User: A methionine, oily and flexible, sits among polar side chains on a helix of my target, an Smr domain-containing protein from Choreotrichia. The binder is an antibody Fv.

Target sequence, possibly a single domain: MEIHELQRKIEQNRSKTSEFVFNSRNTEKSVNVMIDLHGLTKVEALRVTRTRLQMTQDGLTAGSINPNAGDNKNHFFKIVAGAGNHSGVRGAVLKPAVEKMLIENNYEHYANMQHGVFLVRLRK

Starting Fv: VH: DVQLQESGPSLVKPSQTLSLTCSVTGDSVAFGPWSWIRKFPGNRLEYMGYVFFRGITFYNPSLKSRISITRDTSKNQYYLDLNSVTTEDTATYYCANYYFDYWGQGTLVTVSA VL: DIVLTQSPATLSVTPGNSVSLSCRASQSIANVLHWYQQKSHESPRLLIKYADTRESGIPSRFRGRGRGTRFRLSINSVETEDFGMYFCQQSAIGNQTFGGGTKLEIK

Backbone model:
Amino acid sequence: MEIHELQRKIEQNRSKTSEFVFNSRNTEKSVNVMIDLHGLTKVEALRVTRTRLQMTQDGLTAGSINPNAGDNKNHFFKIVAGAGNHSGVRGAVLKPAVEKMLIENNYEHYANMQHGVFLVRLRK
Amino acid sequence: DVQLQESGPSLVKPSQTLSLTCSVTGDSVAFGPWSWIRKFPGNRLEYMGYVFFRGITFYNPSLKSRISITRDTSKNQYYLDLNSVTTEDTATYYCANYYFDYWGQGTLVTVSA
Amino acid sequence: DIVLTQSPATLSVTPGNSVSLSCRASQSIANVLHWYQQKSHESPRLLIKYADTRESGIPSRFRGRGRGTRFRLSINSVETEDFGMYFCQQSAIGNQTFGGGTKLEIK
């Protein structure tokens, strides 16, 4: 097998594995309450998270999504960026990039940087 | 800037599958959501559904048993397949991004024996 | 599903005059309501997003307002290029819906 063909097969397998990981961690049941960014590049993670937050906010604003806090006003959206133990350099870049995006777009959030988890507060 | 272009047959026979392609330039099909919308004779617009990141889809419940929206990120294209068409599926079909600030030019598909 | 009802179905106007188009939602959608223009043989064009925010490049004579279930699009001093169909659309839920449209035509 030529080295170029092997490299192509390795990249194809990486792409399929990334899709499987994302889809297994992000279901229709959880779509309005969390996103798990495992297996995503920085560009992918930032773009898809921003889109998901806006879609959730639109639903909250219109009343088609019920807030998940007991006060019927606040909705918490969880972002799992990864702890970094198995993420390596990519995981170390992803966590601060997500926080920067949240700050730049004025999302109120609570961060656990050790575990790579963000809890975003959206309001109805 | 983002451009979308529909392509596919203009005539489809009843009971067949209507298959359309949207070619996207200026943005990646990998992200989305990327939508299909149709306009019936009489100017009624119907949202058909979208394909989102990693192939996640939403389908209009009225079409759910007949519709499939898929993508090919290597060609930067996404697709509409509508099964078991009838003359009531005659419409102009549009592709568009999720917030509808970019639309294709539309393609008229006639369903006729 | 959220039903959007537009009125009137047809609006005849002489250029230079002002008009107002209505869109009513079957339940509250807050401000998650958008307006589009479609001229003959063209694709729809986004005019107003989130009830009152003009899209880039849209002339200031187009003005949207409303919240909840009642929305209006105003066009001050209609120009000849403004004739065509106008649609409202909600994106508050995944099954987005469009109004039936208002045709703006020359008197």

How does the Fv meet that methionine?

Advisor: All structures and binding effects here come from computation, with nothing measured. Numbering runs sequentially along each chain. Binder residues are marked VH or VL, and unmarked ones are the target's.

The methionine, M55, lies against VH Y50 and VH Y98. VH F31 and VH F53 cover a hydrophobic area near E44, while VL meets the stretch from Q54 to S64.

User: The first trial combines VH Y99→A, VL S91→N and VL I93→V. What happens?

Advisor: VH Y99 rests on Q54, VL S91 grazes D58, and VL I93 lies against S64. The variant is expected to bind about as well, so the starting design remains the parent sequence. VL V93 meets A62, and the other new residues make no lasting contact, suggesting that the old contacts contribute little.

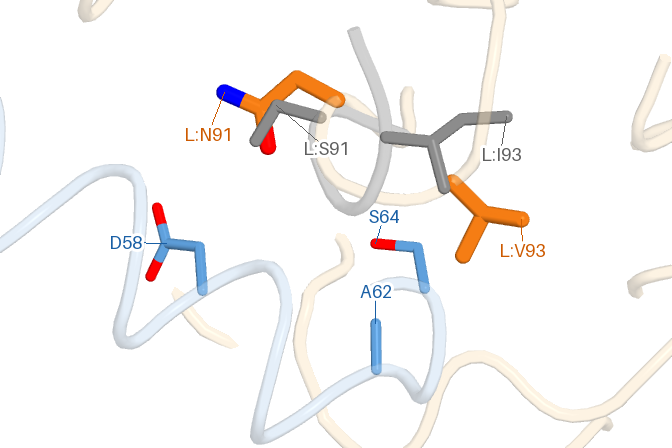
VL I93→V and VL S91→N near D58, A62 and S64, with old side chains gray, new ones orange and target residues blue. The close-ups each come from a single predicted structure, whose polar contacts are dashed; the text goes by what most predictions agree on, which may be fewer bonds.

User: What about VH F52→N, VH Y98→I and VH Y99→Q?

Advisor: These rings cover V48 and T51, M55, and Q54, respectively. This is expected to be a much weaker binder, and it is dropped. No reliable bound arrangement emerges. Since VH position 99 tolerates alanine, the other two lost rings are likelier causes.

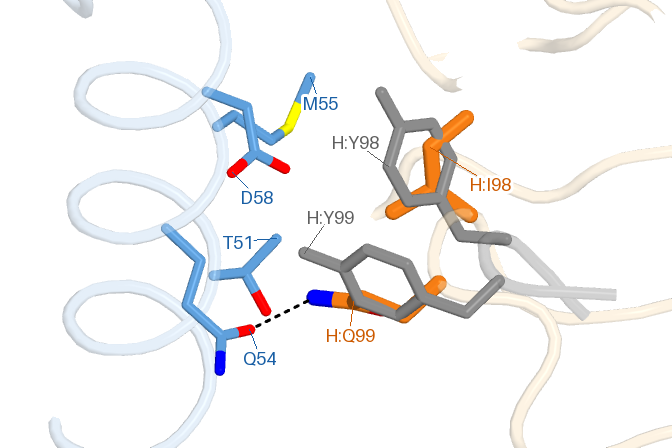
VH Y99→Q and VH Y98→I with T51, Q54, M55 and D58.

User: And VL N31→T with VL S91→R?

Advisor: VL N31 only brushes T61, as VL S91 does D58. Predicted binding is essentially unchanged, and the parent sequence stays. The threonine still skims T61, and the arginine forms no steady pair with D58, so both positions seem peripheral.

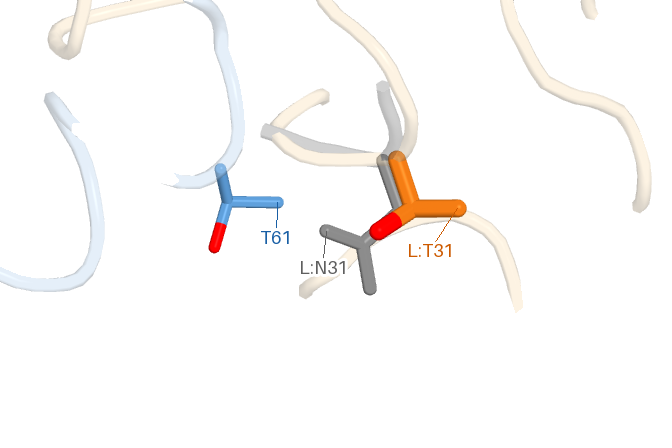
VL N31→T beside T61.

User: How do VH G32→D, VH R54→P and VL I93→G fare?

Advisor: VH G32 grazes T51, and VL I93 meets S64. VH R54 hydrogen-bonds to S18, lies against E19 and F22, and forms a salt bridge with E44. The expected binding is about the same, so nothing is kept. The Fv shifts, placing the proline on N23 and VH F31 on F22 and L40, while the aspartate and glycine make only faint contacts. New hydrophobic packing may offset the lost salt bridge.

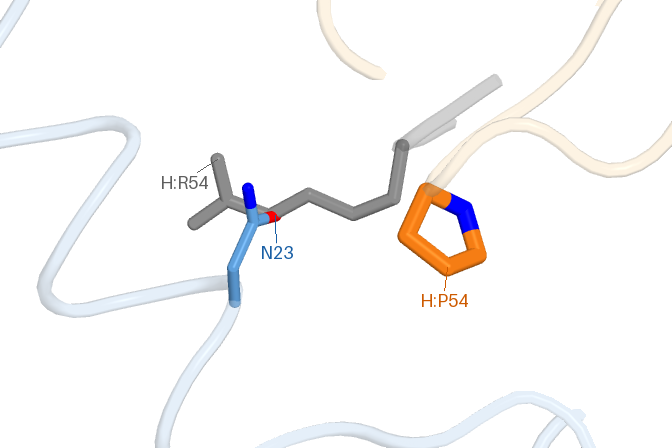
VH R54→P near N23, with the old binder laid onto the new pose.

User: What do VH Y50→R, VH Y98→N and VH Y99→H do?

Advisor: The first two tyrosines touch M55, and the third touches Q54. A far weaker binder is expected, and the parent sequence stands. Again there is no trustworthy pose. Polar groups probably suit the methionine poorly, and both trials that lose the pose replace VH Y98, though never alone.

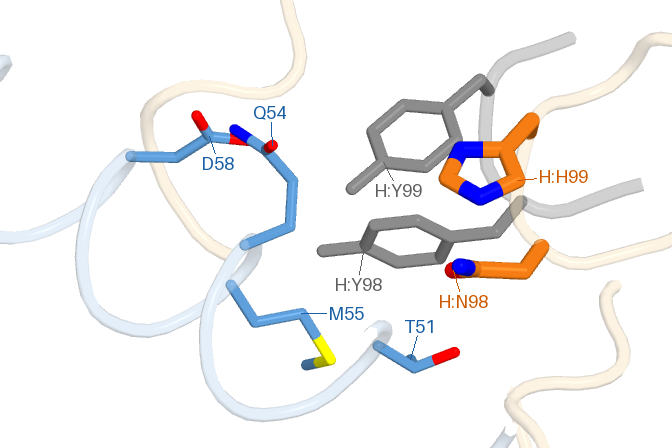
VH Y99→H and VH Y98→N with T51, Q54, M55 and D58.

User: What about VH Y50→L with VL A92→P?

Advisor: VH Y50 contacts M55, and VL A92 makes a backbone hydrogen bond to S64. The pair is expected to be a much stronger binder and becomes the parent sequence. The leucine has no steady target contact, while the proline nestles against D58 and A62. The Fv repositions, with VH A30 reaching E19 and the VH G26 backbone bonding to R47. Proline may stiffen its loop and the smaller leucine may allow the move, but their effects aren't separated here.

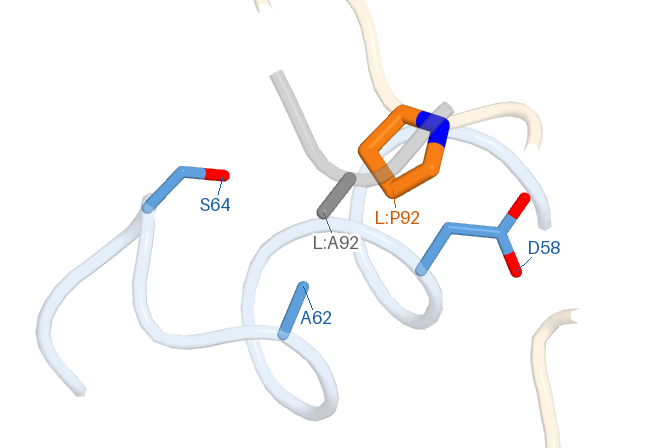
VL A92→P with D58, A62 and S64.

User: From there, what of VH A30→S, VH F58→Y and VL P92→A?

Advisor: VH A30 touches E19, VH F58 has no stable contact, and VL P92 rests on D58 and A62. The result is expected to be a weaker binder and is set aside. The serine keeps E19 and the tyrosine stays clear, but the alanine hardly reaches A62. Lost proline packing is a plausible cause, as is repulsion from VL K49 nearing R50.

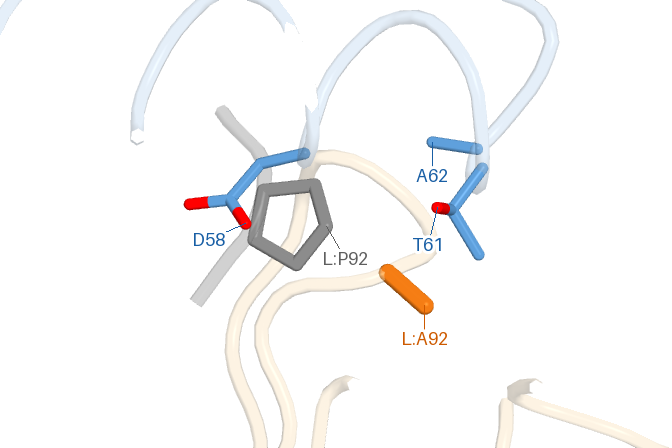
VL P92→A near D58, T61 and A62, with the old binder laid onto the new pose.

User: And VH R54→D with VH G55→D?

Advisor: VH R54 now lies on N23 and hydrogen-bonds to the backbone of N23 and N26; VH G55 makes no lasting contact. This variant is expected to be a weaker binder, so it isn't carried forward. VH D54 forms a salt bridge with R52, but the pose moves, costing contacts with R47 and E19. One new charge pair apparently cannot repay those losses.

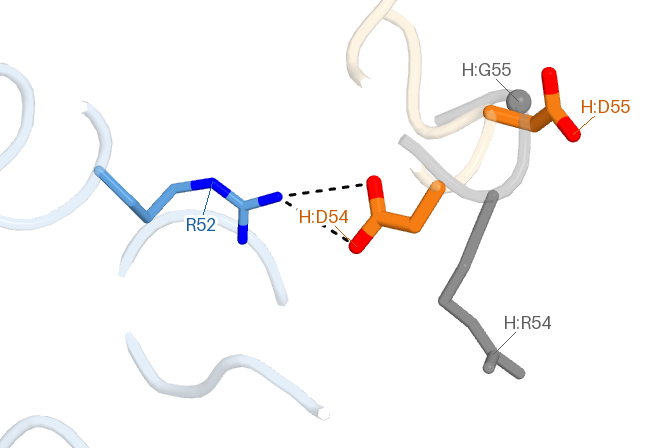
VH R54→D and VH G55→D with R52, the old binder laid onto the new pose.

User: How about VH F31→W and VH P33→S?

Advisor: VH F31 sits among S18, E19, F22, L40, E44 and V48, and VH P33 covers T51 and M55. A weaker binder is expected, leaving the parent sequence unchanged. Tryptophan keeps those neighbors and adds a hydrogen bond to E44, but serine only skims T51 and M55. The cost could come from losing proline's nonpolar ring or from the bulkier tryptophan displacing its loop.

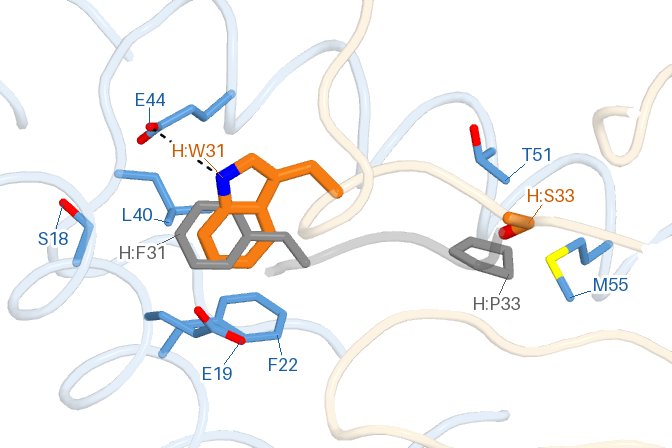
VH F31→W and VH P33→S with S18, E19, F22, L40, E44, T51 and M55.

User: What comes of VH G32→D, VH R54→I and VL A30→G?

Advisor: VH G32 grazes V48, VH R54 bonds to the backbone of N23 and N26, and VL A30 rests on T61. This combination is expected to be a stronger binder, and it is the new parent sequence. The aspartate hydrogen-bonds to T51, the isoleucine lies across N23, T27 and E28, and the glycine keeps only faint contact with T61. Either VH mutation could help, although the aspartate brings no net gain in its earlier combination.

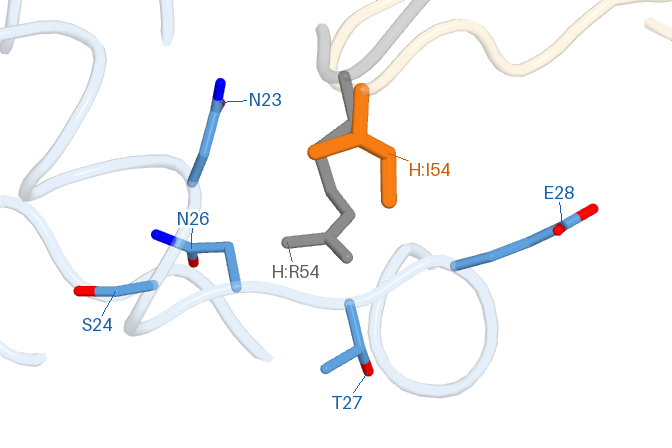
VH R54→I with N23, S24, N26, T27 and E28.

User: What happens with VH F100→R and VL I93→G?

Advisor: VH F100 has no steady target contact, while VL I93 now leans on M55. The pair is expected to be a weaker binder and is discarded. The arginine approaches the like-charged R47, and glycine leaves M55 largely uncovered. VH D32 also trades its bond to T51 for a salt bridge with R47. Repulsion and lost packing may both contribute.

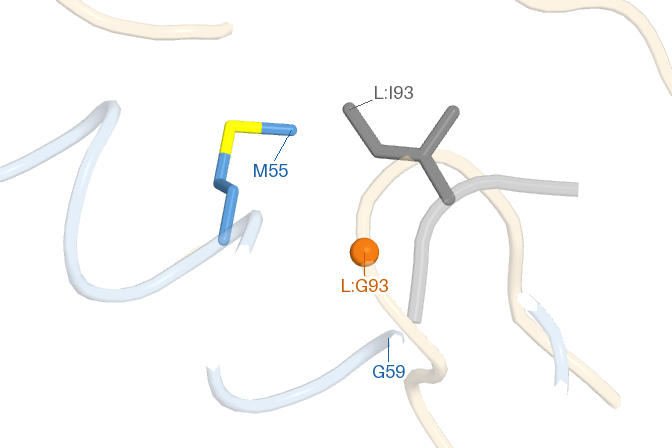
VL I93→G near M55 and G59.

User: And VH V29→I, VL N31→S and VL I93→G?

Advisor: VH V29 makes no lasting contact, VL N31 brushes T61, and VL I93 covers M55. Here a much weaker binder is expected, so the parent sequence stays. The first two positions behave as before, while glycine scarcely meets M55, and VH D32 and VH Y99 lose packing on T51. Glycine is tolerated earlier, when VL I93 faces S64, so the isoleucine may matter only once it reaches M55.

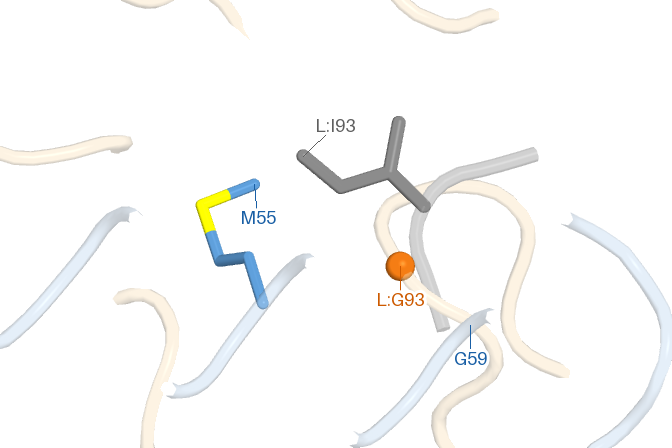
VL I93→G beside M55 and G59.

User: What about VH F100→R with VL P92→A?

Advisor: VH F100 stays off the target, and VL P92 sits against A62. This is expected to be a far weaker binder and is not kept. The alanine only grazes A62 and S64, and VH D32 pairs with R47 while losing packing on T51. The arginine makes no stable contact, so any cost from it is probably indirect.

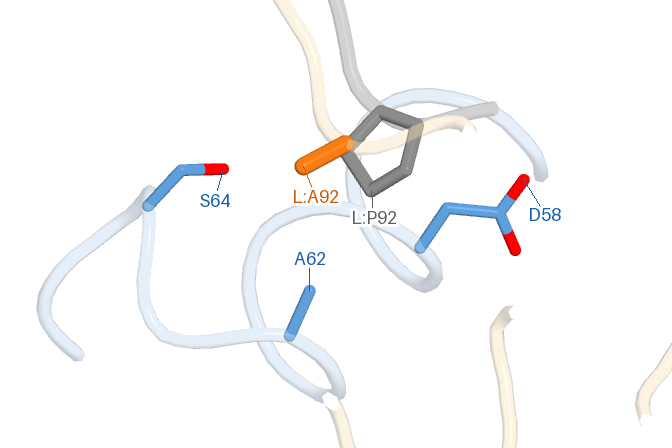
VL P92→A with D58, A62 and S64.

User: And VL P92→A together with VL I93→G?

Advisor: These neighbors rest on A62 and M55, respectively. The variant is expected to be a weaker binder, and the parent sequence holds. Alanine touches A62 and regains the backbone bond to S64, but glycine leaves M55. A floppier loop with less nonpolar surface likely outweighs that bond.

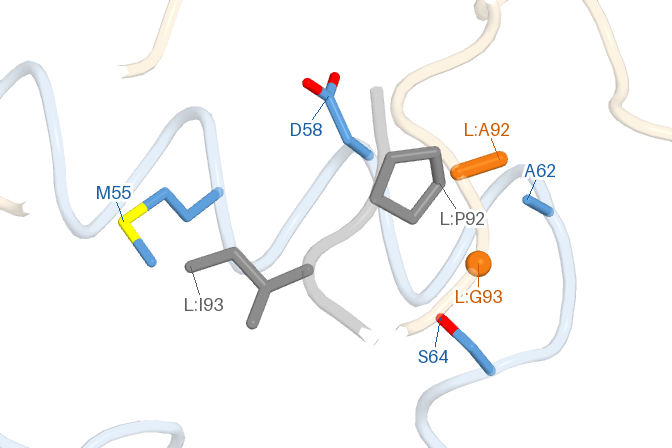
VL P92→A and VL I93→G with M55, D58, A62 and S64.

User: How do VH A30→S and VL P92→A fare?

Advisor: VH A30 lies on E19, and VL P92 on A62. A much weaker binder is expected, so both are left behind. The serine loses E19 and the alanine barely reaches A62, while VH F52 and VH Y99 lose packing on R52 and T51. Loosening both ends of the interface may unsettle its middle.

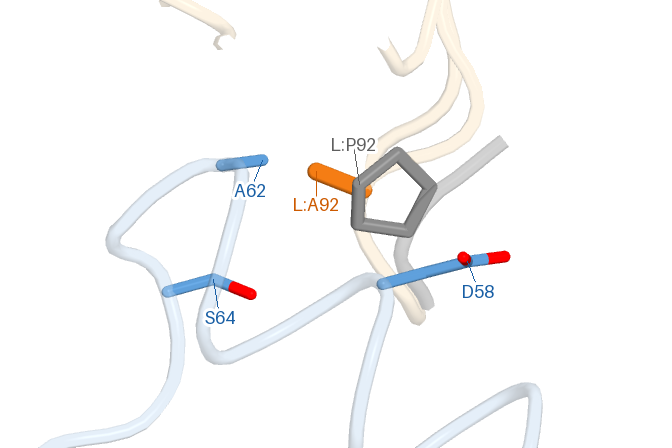
VL P92→A near D58, A62 and S64.

User: What of VH F100→R, VL P92→A and VL I93→G?

Advisor: VH F100 has no steady partner, VL P92 touches A62, and VL I93 touches M55. The trio is expected to be a weaker binder and is dropped. Arginine nears R47, alanine bonds to S64 through its backbone, and glycine just skims M55. The loss is smaller than with the first two mutations alone, which the contacts don't clearly explain.

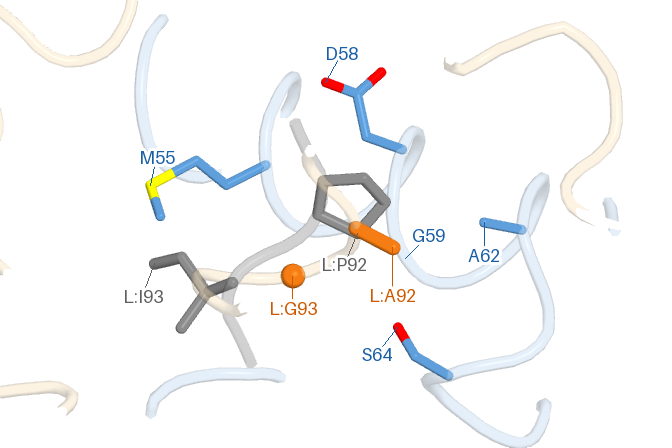
VL P92→A and VL I93→G with M55, D58, G59, A62 and S64.

User: And VH A30→S, VH F100→R and VL I93→G?

Advisor: VH A30 meets E19, VH F100 stays clear, and VL I93 covers M55. This variant is expected to be a weaker binder, leaving the parent sequence in place. Serine and glycine retain only glancing contacts, arginine again approaches R47, and VH D32 loses its bond to T51. Thinner packing and repulsion are the likely costs.

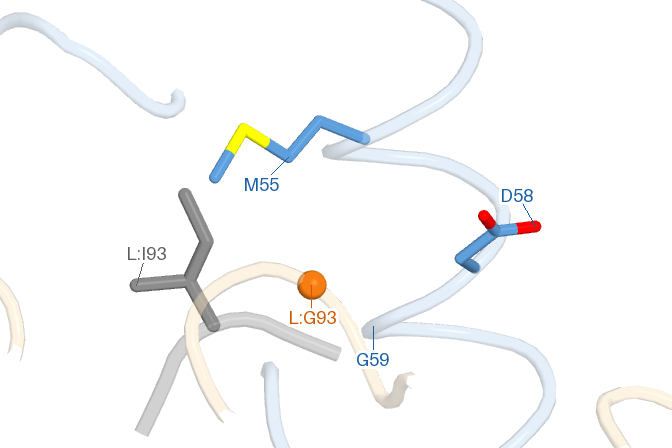
VL I93→G with M55, D58 and G59.

User: Which design is best overall, and what does this target want?

Advisor: The best carries VH G32→D, VH Y50→L, VH R54→I, VL A30→G and VL A92→P. It is expected to be a much stronger binder than the start, with a moderately confident modelled interface.

Its sequence: VH: DVQLQESGPSLVKPSQTLSLTCSVTGDSVAFDPWSWIRKFPGNRLEYMGLVFFIGITFYNPSLKSRISITRDTSKNQYYLDLNSVTTEDTATYYCANYYFDYWGQGTLVTVSA VL: DIVLTQSPATLSVTPGNSVSLSCRASQSIGNVLHWYQQKSHESPRLLIKYADTRESGIPSRFRGRGRGTRFRLSINSVETEDFGMYFCQQSPIGNQTFGGGTKLEIK

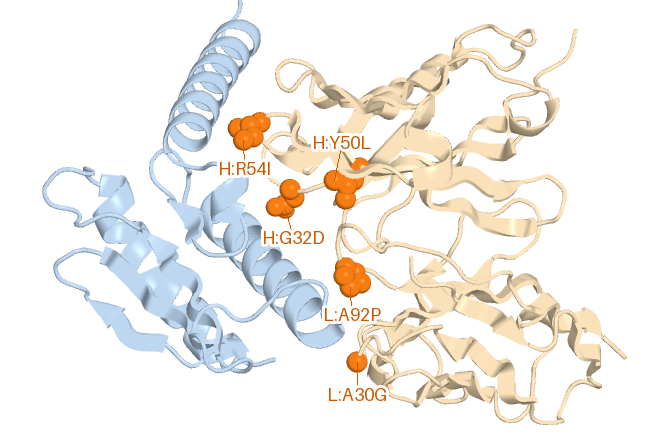
The whole final complex, target pale blue and binder pale orange, with side chains that differ from the start as orange spheres.

The predictions favor nonpolar cover for M55, supplied by VH P33, VH F52, VH Y98 and VL I93, along with the rings of VH F31 and VH F53 against F22. They also favor a rigid VL P92 on A62, a small VH A30 on E19, and nonpolar VH I54 beside N23, T27 and E28. Polar partners complete the modelled interface: VH D27 pairs with R47, VH R71 with E19, VH D32 with T51, and VL Y50 with Q54 and D58.

Because every trial mixes mutations, single assignments remain inferences. Still, the predictions argue against polar replacements around M55, glycine where a side chain covers it, acids at VH positions 54 and 55 together, added positive charge near R47, and trading snug packing for an isolated hydrogen bond or salt bridge.